A nanobody against a Chitinophagaceae plasmid stabilization protein

The surface we looked at joins an exposed strand near the target's N-terminus to a neighbouring helical face. It belongs to a plasmid stabilization protein from Chitinophagaceae, or possibly one domain of it, and the binder was a 118-residue nanobody. All the structures and outcomes here came from computation, and none was measured at the bench.

The target sequence: MGFQVLIKQEAHEDALAAYNYYEEKQAGLGERFLESLLNRYRQLSENPMANGFIAEDPLGVLRDVRLKRYPYVVVYEIIDQEVIVYAVHNTYRNPQNKLRKV

The starting nanobody: QVQLQESGGGLVQAGGSLRLSCAASGSISSTYFMGWYRQAPGKEREFVAAINREGILFYADSVKGRFTISRDNAKNTVYLQMNSLKPEDTAVYYCAVLRFLTLEPDYWGQGTQVTVSS

In silico complex, binder last:
């Protein structure tokens, strides 16, 4: 049995911003971005321990995984049988935003 | 070609619970979510929760910890378990099929009234 993946509101808003950015570049490109993101969420539901910890996380609990073909990382934590996704961070942006969970 | 049927609304005392159901007929793409929005009188419709076939979840912050969304893929039905209800949860609750939160949902249900009395 896999893990239940919970997307926090801020992570969803990150993904929507990326979607809108890619749609502005080319119609349909945002949809391809969302497909790549959902594939990564699916992989997290199956094996979230496969990815390493974020070295800068003072609590030592956050992990990230990069999207295939896009400069974004999914920032998440494993709690019991849940994967909590806190951010979908653009790697060309300020890295402090990766750690903005409360 | 997707039809959504909500049920389970009603009147409940504050602190109580209700369970909403939404059954879908027709074909829904595997990349889409089913979920719930709500609209209180005089307010804009707001997102509540969504889930896809694989169990990936979204919740609005205002309901996190009190509401639980779940899905029965065999029945093509989603459920919203609403606990610790407050008068501010009073609204018409709409089932929706959506790609992502702030994109316009592709399909809407007719709505079911939830009224939470003090």
């Amino acid at each position: 049995m896999g893990f239940q993946v919970l997307i926090k509101q801020e992570a969803h808003e990150d993904a929507l911003a990326a979607y809108n950015y890619y749609e502005e570049k080319q119609a349909g490109l945002g949809e391809r971005f969302l497909e790549s993101l959902l594939n990564r969420y699916r992989q997290l539901s199956e094996n979230p321990m496969a990815n390493g910890f974020i070295a800068e996380d003072p609590l030592g609990v956050l992990r990230d995984v990069r999207l295939k073909r896009y400069p974004y990382v999914v920032v998440y934590e494993i709690i019991d049988q849940e994967v909590i996704v806190y951010a979908v961070h653009n790697t060309y942006r300020n890295p402090q935003n990766k750690l903005r969970k409360v | 070609q997707v039809q959504l049927q909500e049920s389970g609304g009603g009147l409940v005392q504050a602190g109580g619970s209700l369970r909403l159901s939404c059954a879908a007929s027709g074909s829904i793409s595997s990349t889409y979510f089913m979920g719930w929005y709500r609209q209180a009188p005089g307010k804009e419709r707001e997102f509540v929760a969504a889930i896809n076939r694989e169990g990936i979840l979204f919740y609005a912050d205002s309901v996190k910890g009190r509401f639980t969304i779940s899905r029965d893929n065999a029945k093509n039905t989603v459920y919203l378990q609403m606990n610790s209800l407050k008068p501010e949860d009073t609204a018409v609750y709409y089932c929706a099929v959506l790609r992502f939160l702030t994109l316009e949902p592709d399909y809407w249900g007719q709505g079911t009234q939830v009224t939470v009395s003090s």

Residues are numbered sequentially along each chain, without an antibody numbering scheme. At the outset, the binder's CDR2 lay along the target's strand, from Gln4 to Ile7, while CDR1 and CDR3 met the helices. Each round mutated the best design so far, which I'll call the reference, and was compared with it.

Round 1. We began with N52L in CDR2, where the asparagine only grazed the target's Leu38. When it was introduced, the predicted complex was tighter, and this became the reference. Leu52 settled against Leu38, and the binder's Phe100 reached the target's Tyr19. A nonpolar side chain probably suited that greasy neighbour better than an amide did.

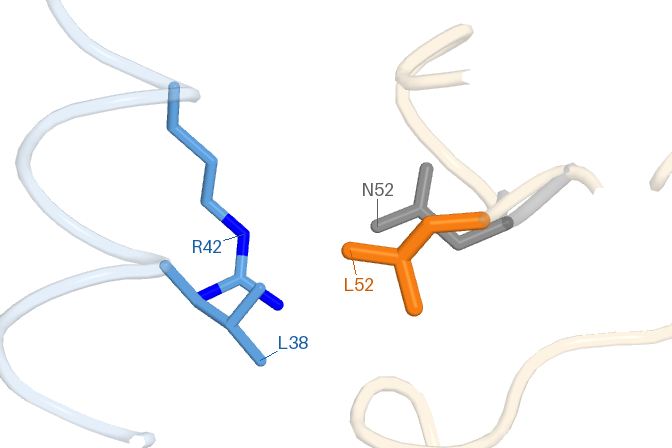
N52L near the target's Leu38 and Arg42, with the old side chain gray, the new one orange and target residues blue. In every panel, a dashed line is a polar contact in that particular model; only those that persist from model to model count as bonds in the text.

Round 2. Next came F58L, at a CDR2 phenylalanine resting on the target's Ile7 and His12. It made predicted binding stronger and was carried forward. Leucine kept both partners, while CDR3 rearranged: Phe100 traded the target's Ala15 and Tyr19 for Leu38 and Tyr41, Leu101 gained a backbone hydrogen bond to His12, and Thr102 left Leu16. The smaller side chain may have let the loops seat better.

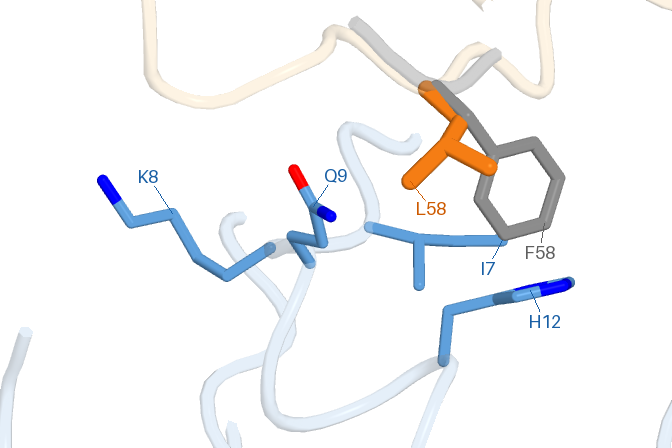
F58L beside the target's Ile7, Gln9 and His12.

Round 3. S30D changed a CDR1 serine that made a backbone hydrogen bond to the target's Arg42. It yielded a binder expected to grip about as firmly as the reference, which stayed in place. Asp30 had no steady contact, so putting a negative charge in the arginine's vicinity was not enough to produce a salt bridge.

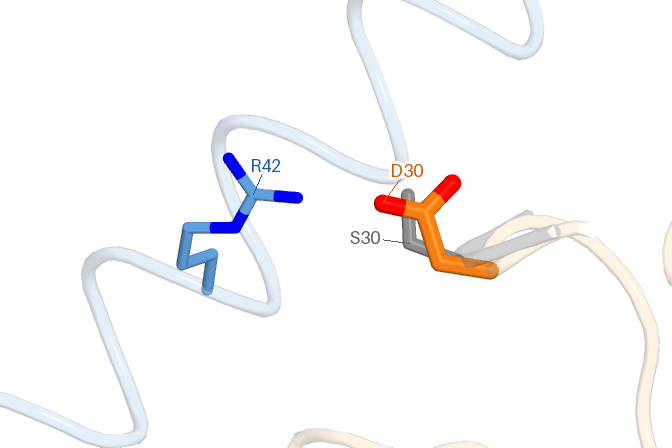
S30D with the target's Arg42.

Round 4. L58F+T102R restored the ring at the position touching the target's Ile7 and His12, and replaced a CDR3 threonine lying on its Tyr19. With both introduced, the modelled complex was weaker, and we kept the reference. Arg102 met the target's Leu16 and formed a salt bridge with Glu13, but the pose shifted, costing hydrogen bonds to Arg42 and Val5. Reversing round 2 plausibly hurt, though the arginine's share is unknown.

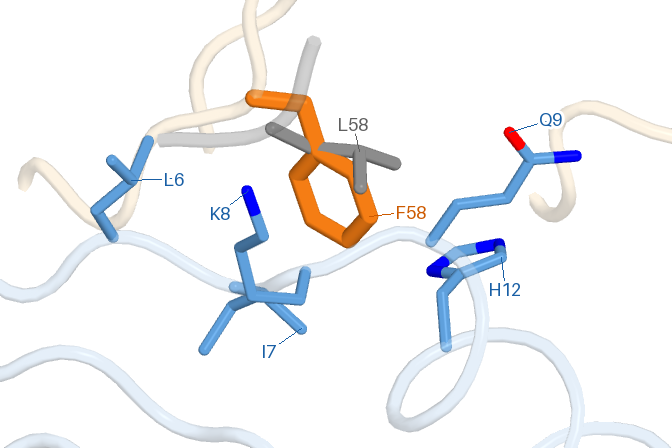
L58F among the target's Ile7, Lys8, Gln9 and His12.

Round 5. L57A shortened a CDR2 leucine whose side chain covered the target's Gln4 and Leu6 and whose backbone paired with Val5 and Ile7. It made predicted binding far weaker and was dropped. No reliable pose emerged, so there are no new contacts to describe. Alanine can make the same backbone bonds, which suggests that the pairing also needed a substantial side chain to support it.

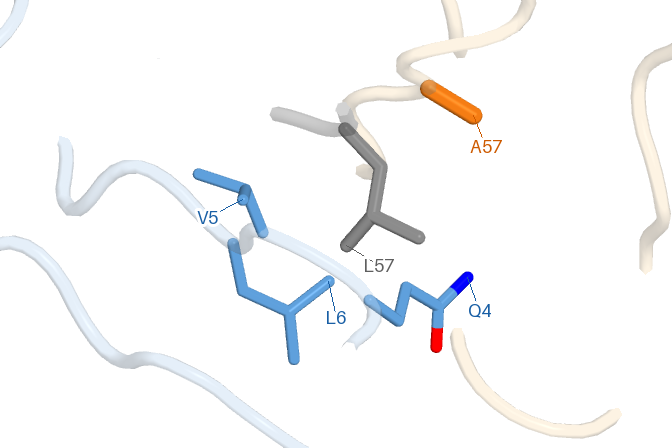
L57A at the target's Gln4, Val5 and Leu6.

Round 6. L101V+P105A altered CDR3 twice. Leu101 touched the target's Ala15, Tyr19 and Leu34 and made a backbone hydrogen bond to His12, whereas Pro105 had no lasting contact. The pair yielded a binder predicted to grip more firmly, our new reference. Val101 kept those interactions and added packing against His12 and Leu16, and Phe100 picked up the target's Leu37. Valine may have fitted more snugly, or losing proline may have relaxed the loop.

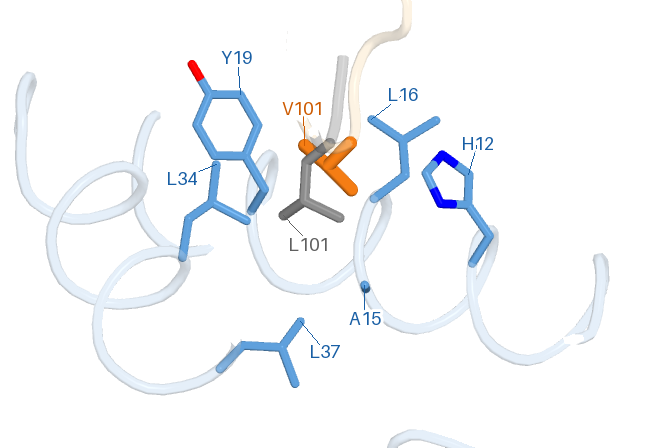
L101V surrounded by the target's His12, Ala15, Leu16, Tyr19 and Leu34.

Round 7. L103I swapped a CDR3 leucine that leaned on the target's His12 for its isomer. With this change the predicted complex was weaker, so the reference stood. Ile103 found no steady partner, and despite some gains elsewhere, the binder's Ser30 and Glu54 lost contacts with the target's Arg42. Branching closer to the backbone may have changed the loop's shape and reach.

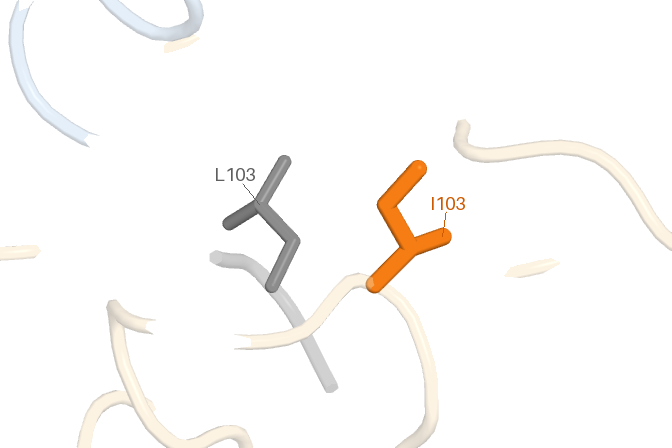
L103I, with the old binder laid onto the new pose and no target residue near enough to draw.

Round 8. S30D+E54L changed two partners of the target's Arg42, the hydrogen-bonded Ser30 and the salt-bridged Glu54 of CDR2. Together they made computed binding far weaker and were discarded. Asp30 again had no stable contact, and Leu54 touched the arginine without being able to pair with its charge. Since S30D alone had been neutral on an earlier reference, the missing salt bridge was the likelier cause.

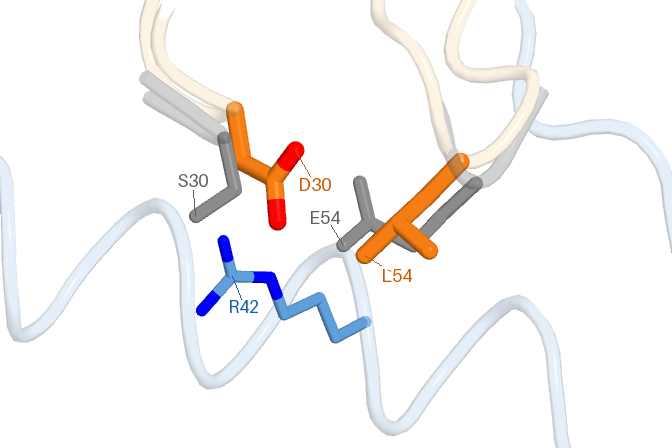
E54L and S30D around the target's Arg42.

Round 9. S30N+T102I replaced the serine bonded to the target's Arg42 and the threonine on its Tyr19. This yielded a binder expected to grip less firmly, and it was set aside. Both new residues kept those contacts, and the binder's Arg99 gained a salt bridge to the target's Glu31. However, Glu54 lost packing on Arg42, Phe100 on Leu34 and Val101 on Tyr19. Those losses may explain the result, but neither mutation was tested alone.

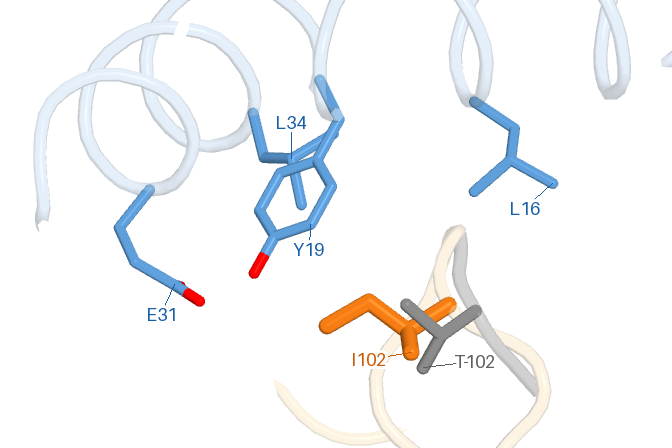
T102I near the target's Leu16, Tyr19, Glu31 and Leu34.

Round 10. F100L removed a CDR3 ring nestled among the target's Leu34, Leu37, Leu38 and Tyr41. Once it was introduced, the modelled complex was far weaker, and the phenylalanine stayed. Leu100 reached only Leu34 and Leu38, and the adjacent Val101 and Thr102 lost contacts too. Leucine was apparently too small to span this hydrophobic patch and steady the loop.

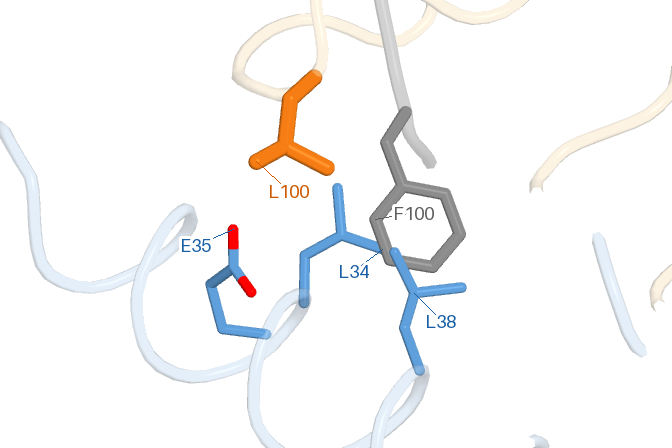
F100L by the target's Leu34, Glu35 and Leu38, with the old binder laid onto the new pose.

Round 11. F33Y added a hydroxyl to a CDR1 ring that, by then, had no regular contact with the target. It made predicted binding stronger and joined the reference. Tyr33 had no steady partner either. The binder's Ile56 gained the target's Arg42, while Asp61 and Val101 lost interactions, so the contacts don't explain this improvement.

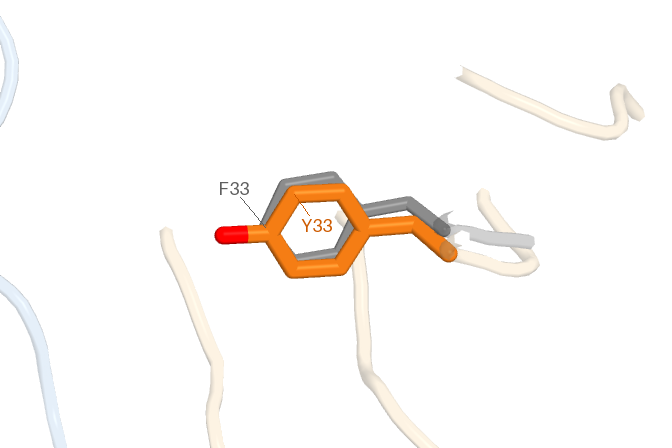
F33Y, with no target residue close enough to be shown.

Round 12. S30T added a methyl group to Ser30, which now made both a backbone hydrogen bond and a second one to the target's Arg42. The resulting binder was predicted to grip about as firmly, leaving the reference unchanged. Thr30 retained only the backbone bond, so the second bond seemed to contribute little.

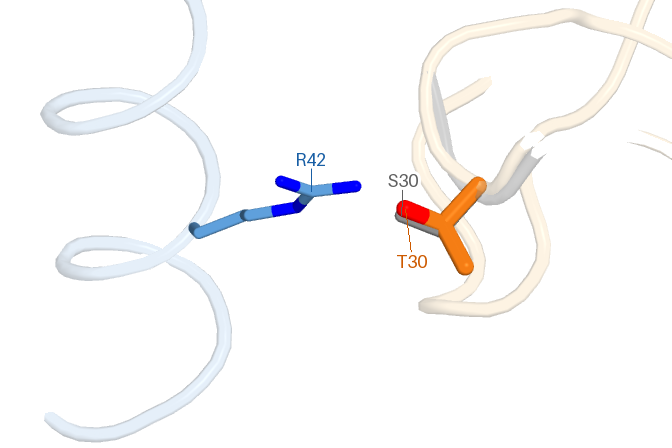
S30T next to the target's Arg42.

Round 13. T31N+L57I changed a CDR1 threonine touching the target's Leu38, along with the leucine paired to the target's strand. When they were introduced, the computed complex was tighter, and both were carried forward. Asn31 stayed against Leu38 and added a hydrogen bond to Arg42, while Ile57 preserved all the strand contacts. The extra bond could have helped, as could isoleucine's preference for strands, and this round cannot separate them.

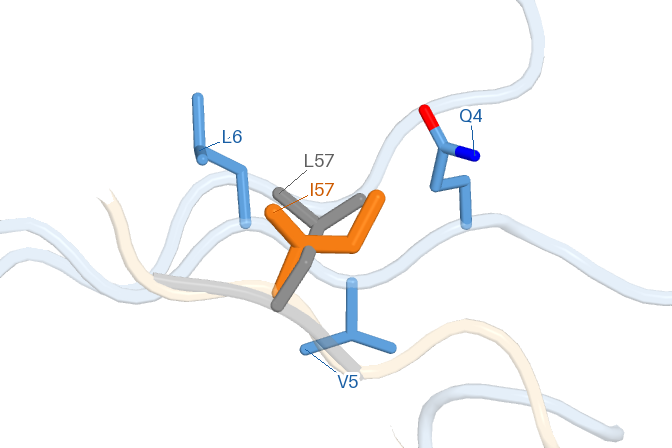
L57I along the target's Gln4, Val5 and Leu6.

Round 14. L58N put an amide in place of the leucine lying against the target's Ile7 and His12. It made predicted binding far weaker, so leucine remained. Asn58 still touched Ile7 but lost His12. Taken with round 2, this suggests a site that preferred a nonpolar side chain of moderate size.

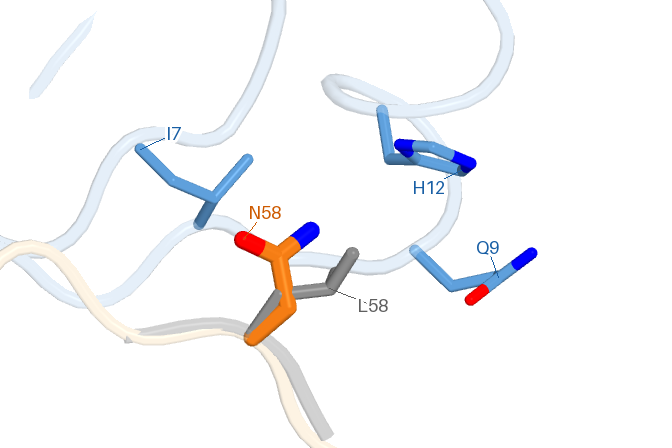
L58N facing the target's Ile7, Gln9 and His12.

Round 15. E54R reversed the charge of the glutamate salt-bridged to the target's Arg42. It yielded a binder expected to grip far less firmly and was not kept. Arg54 put one positive charge beside another, and the binder's Ser30 and Ile56 lost their hold on Arg42. As in round 8, losing the salt bridge probably mattered, here with repulsion added.

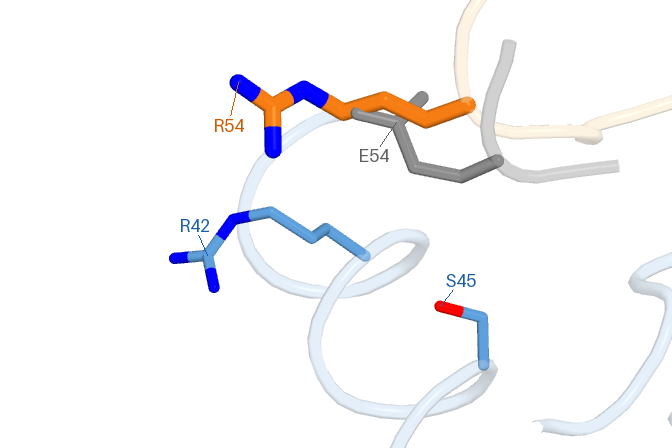
E54R with the target's Arg42 and Ser45.

Round 16. G55R+F100G changed a CDR2 glycine whose backbone bonded to the target's Val5, and the ring set among its Leu34, Leu37, Leu38 and Tyr41. With the pair introduced, the predicted complex was far weaker, and the reference held. Arg55 kept the backbone bond and reached the target's Gly2 and Ser45, but Gly100 merely brushed Leu34, and several contacts with Arg42 disappeared. Given round 10, removing the ring could account for this, leaving the effect of G55R unresolved.

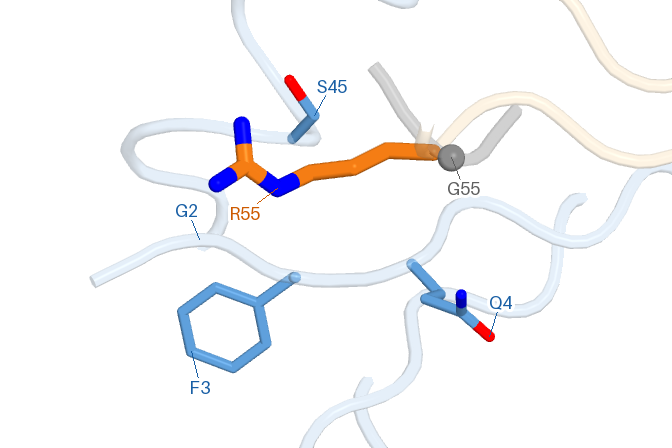
G55R near the target's Gly2, Phe3, Gln4 and Ser45.

Round 17. I57Y+V101S replaced the isoleucine on the target's strand and the valine touching its Ala15, Leu16 and Leu34. They made modelled binding far weaker and were dropped. Tyr57 kept the strand contacts, but Ser101 touched only Tyr19. The pose shifted, and CDR1 lost contacts with the target's Leu38 and Arg42, although two framework salt bridges appeared. A small polar residue probably suited the hydrophobic site poorly, though the bulky tyrosine may have contributed.

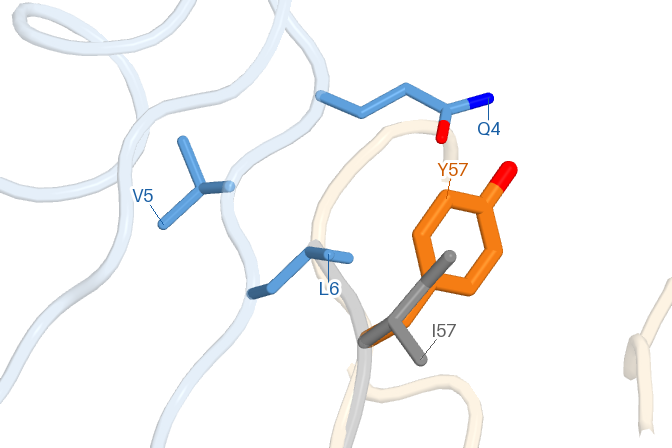
I57Y against the target's Gln4, Val5 and Leu6.

Round 18. S30E placed a longer, acidic side chain where serine made two hydrogen bonds to the target's Arg42. It yielded a binder predicted to grip about as firmly, so serine stayed. Glu30 kept the backbone bond and formed no salt bridge, again suggesting that this side chain mattered little.

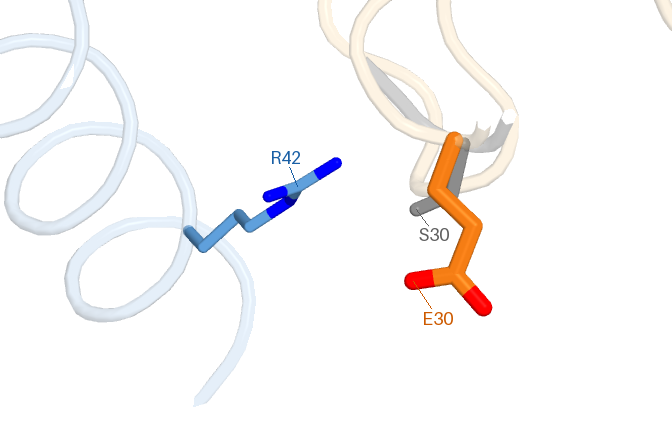
S30E beside the target's Arg42.

Round 19. E104P changed a CDR3 glutamate that had no steady contact with the target. When it was introduced, the predicted complex was far weaker, and it was discarded. Pro104 had no partner either, but the binder's Phe100 left the target's Leu38, Leu103 left His12, and Gly55 lost its bond to Val5. Proline's constrained backbone may have distorted the loop and changed how the binder sat.

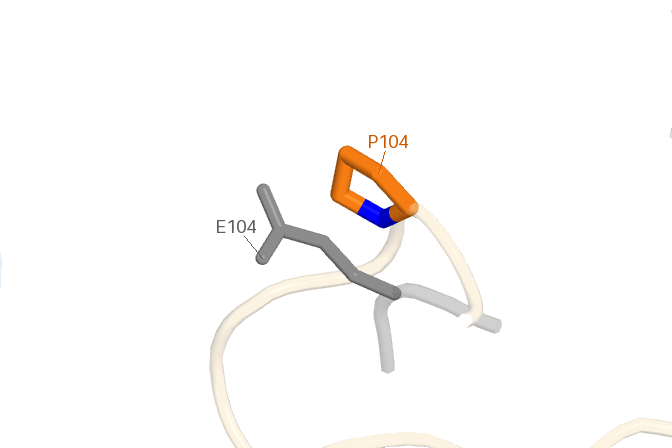
E104P, with no target residue within drawing distance.

The best design overall was the one from round 13, carrying T31N+F33Y+N52L+L57I+F58L+L101V+P105A. It was predicted to bind far more strongly than the starting nanobody, with a confidently modelled interface.

Its sequence: QVQLQESGGGLVQAGGSLRLSCAASGSISSNYYMGWYRQAPGKEREFVAAILREGIILYADSVKGRFTISRDNAKNTVYLQMNSLKPEDTAVYYCAVLRFVTLEADYWGQGTQVTVSS

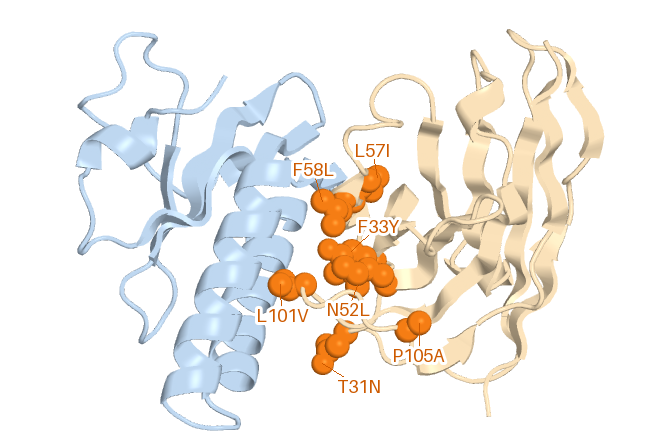
The final complex, with the target pale blue, the binder pale orange and side chains that differ from the start as orange spheres.

So what did this target want? Along its strand, the predictions favored backbone pairing with Val5 and Ile7 through the binder's Gly55 and Ile57, supported by nonpolar side chains. That meant isoleucine or leucine at position 57, and leucine at 58 against the target's Ile7 and His12. On the helices, they favored the binder's Phe100 spanning Leu34, Leu37, Leu38 and Tyr41, with a compact hydrophobic residue at 101 and leucine at 103. At the target's Arg42, they favored the negative charge of Glu54, with CDR1 hydrogen bonds nearby, while position 30 tolerated several polar or acidic side chains.

The predictions argued against shrinking the binder's positions 57 or 100, making 58 polar, removing or reversing the charge at 54, and putting isoleucine at 103 or proline at 104. New salt bridges elsewhere did not rescue designs that had lost contacts at these main sites.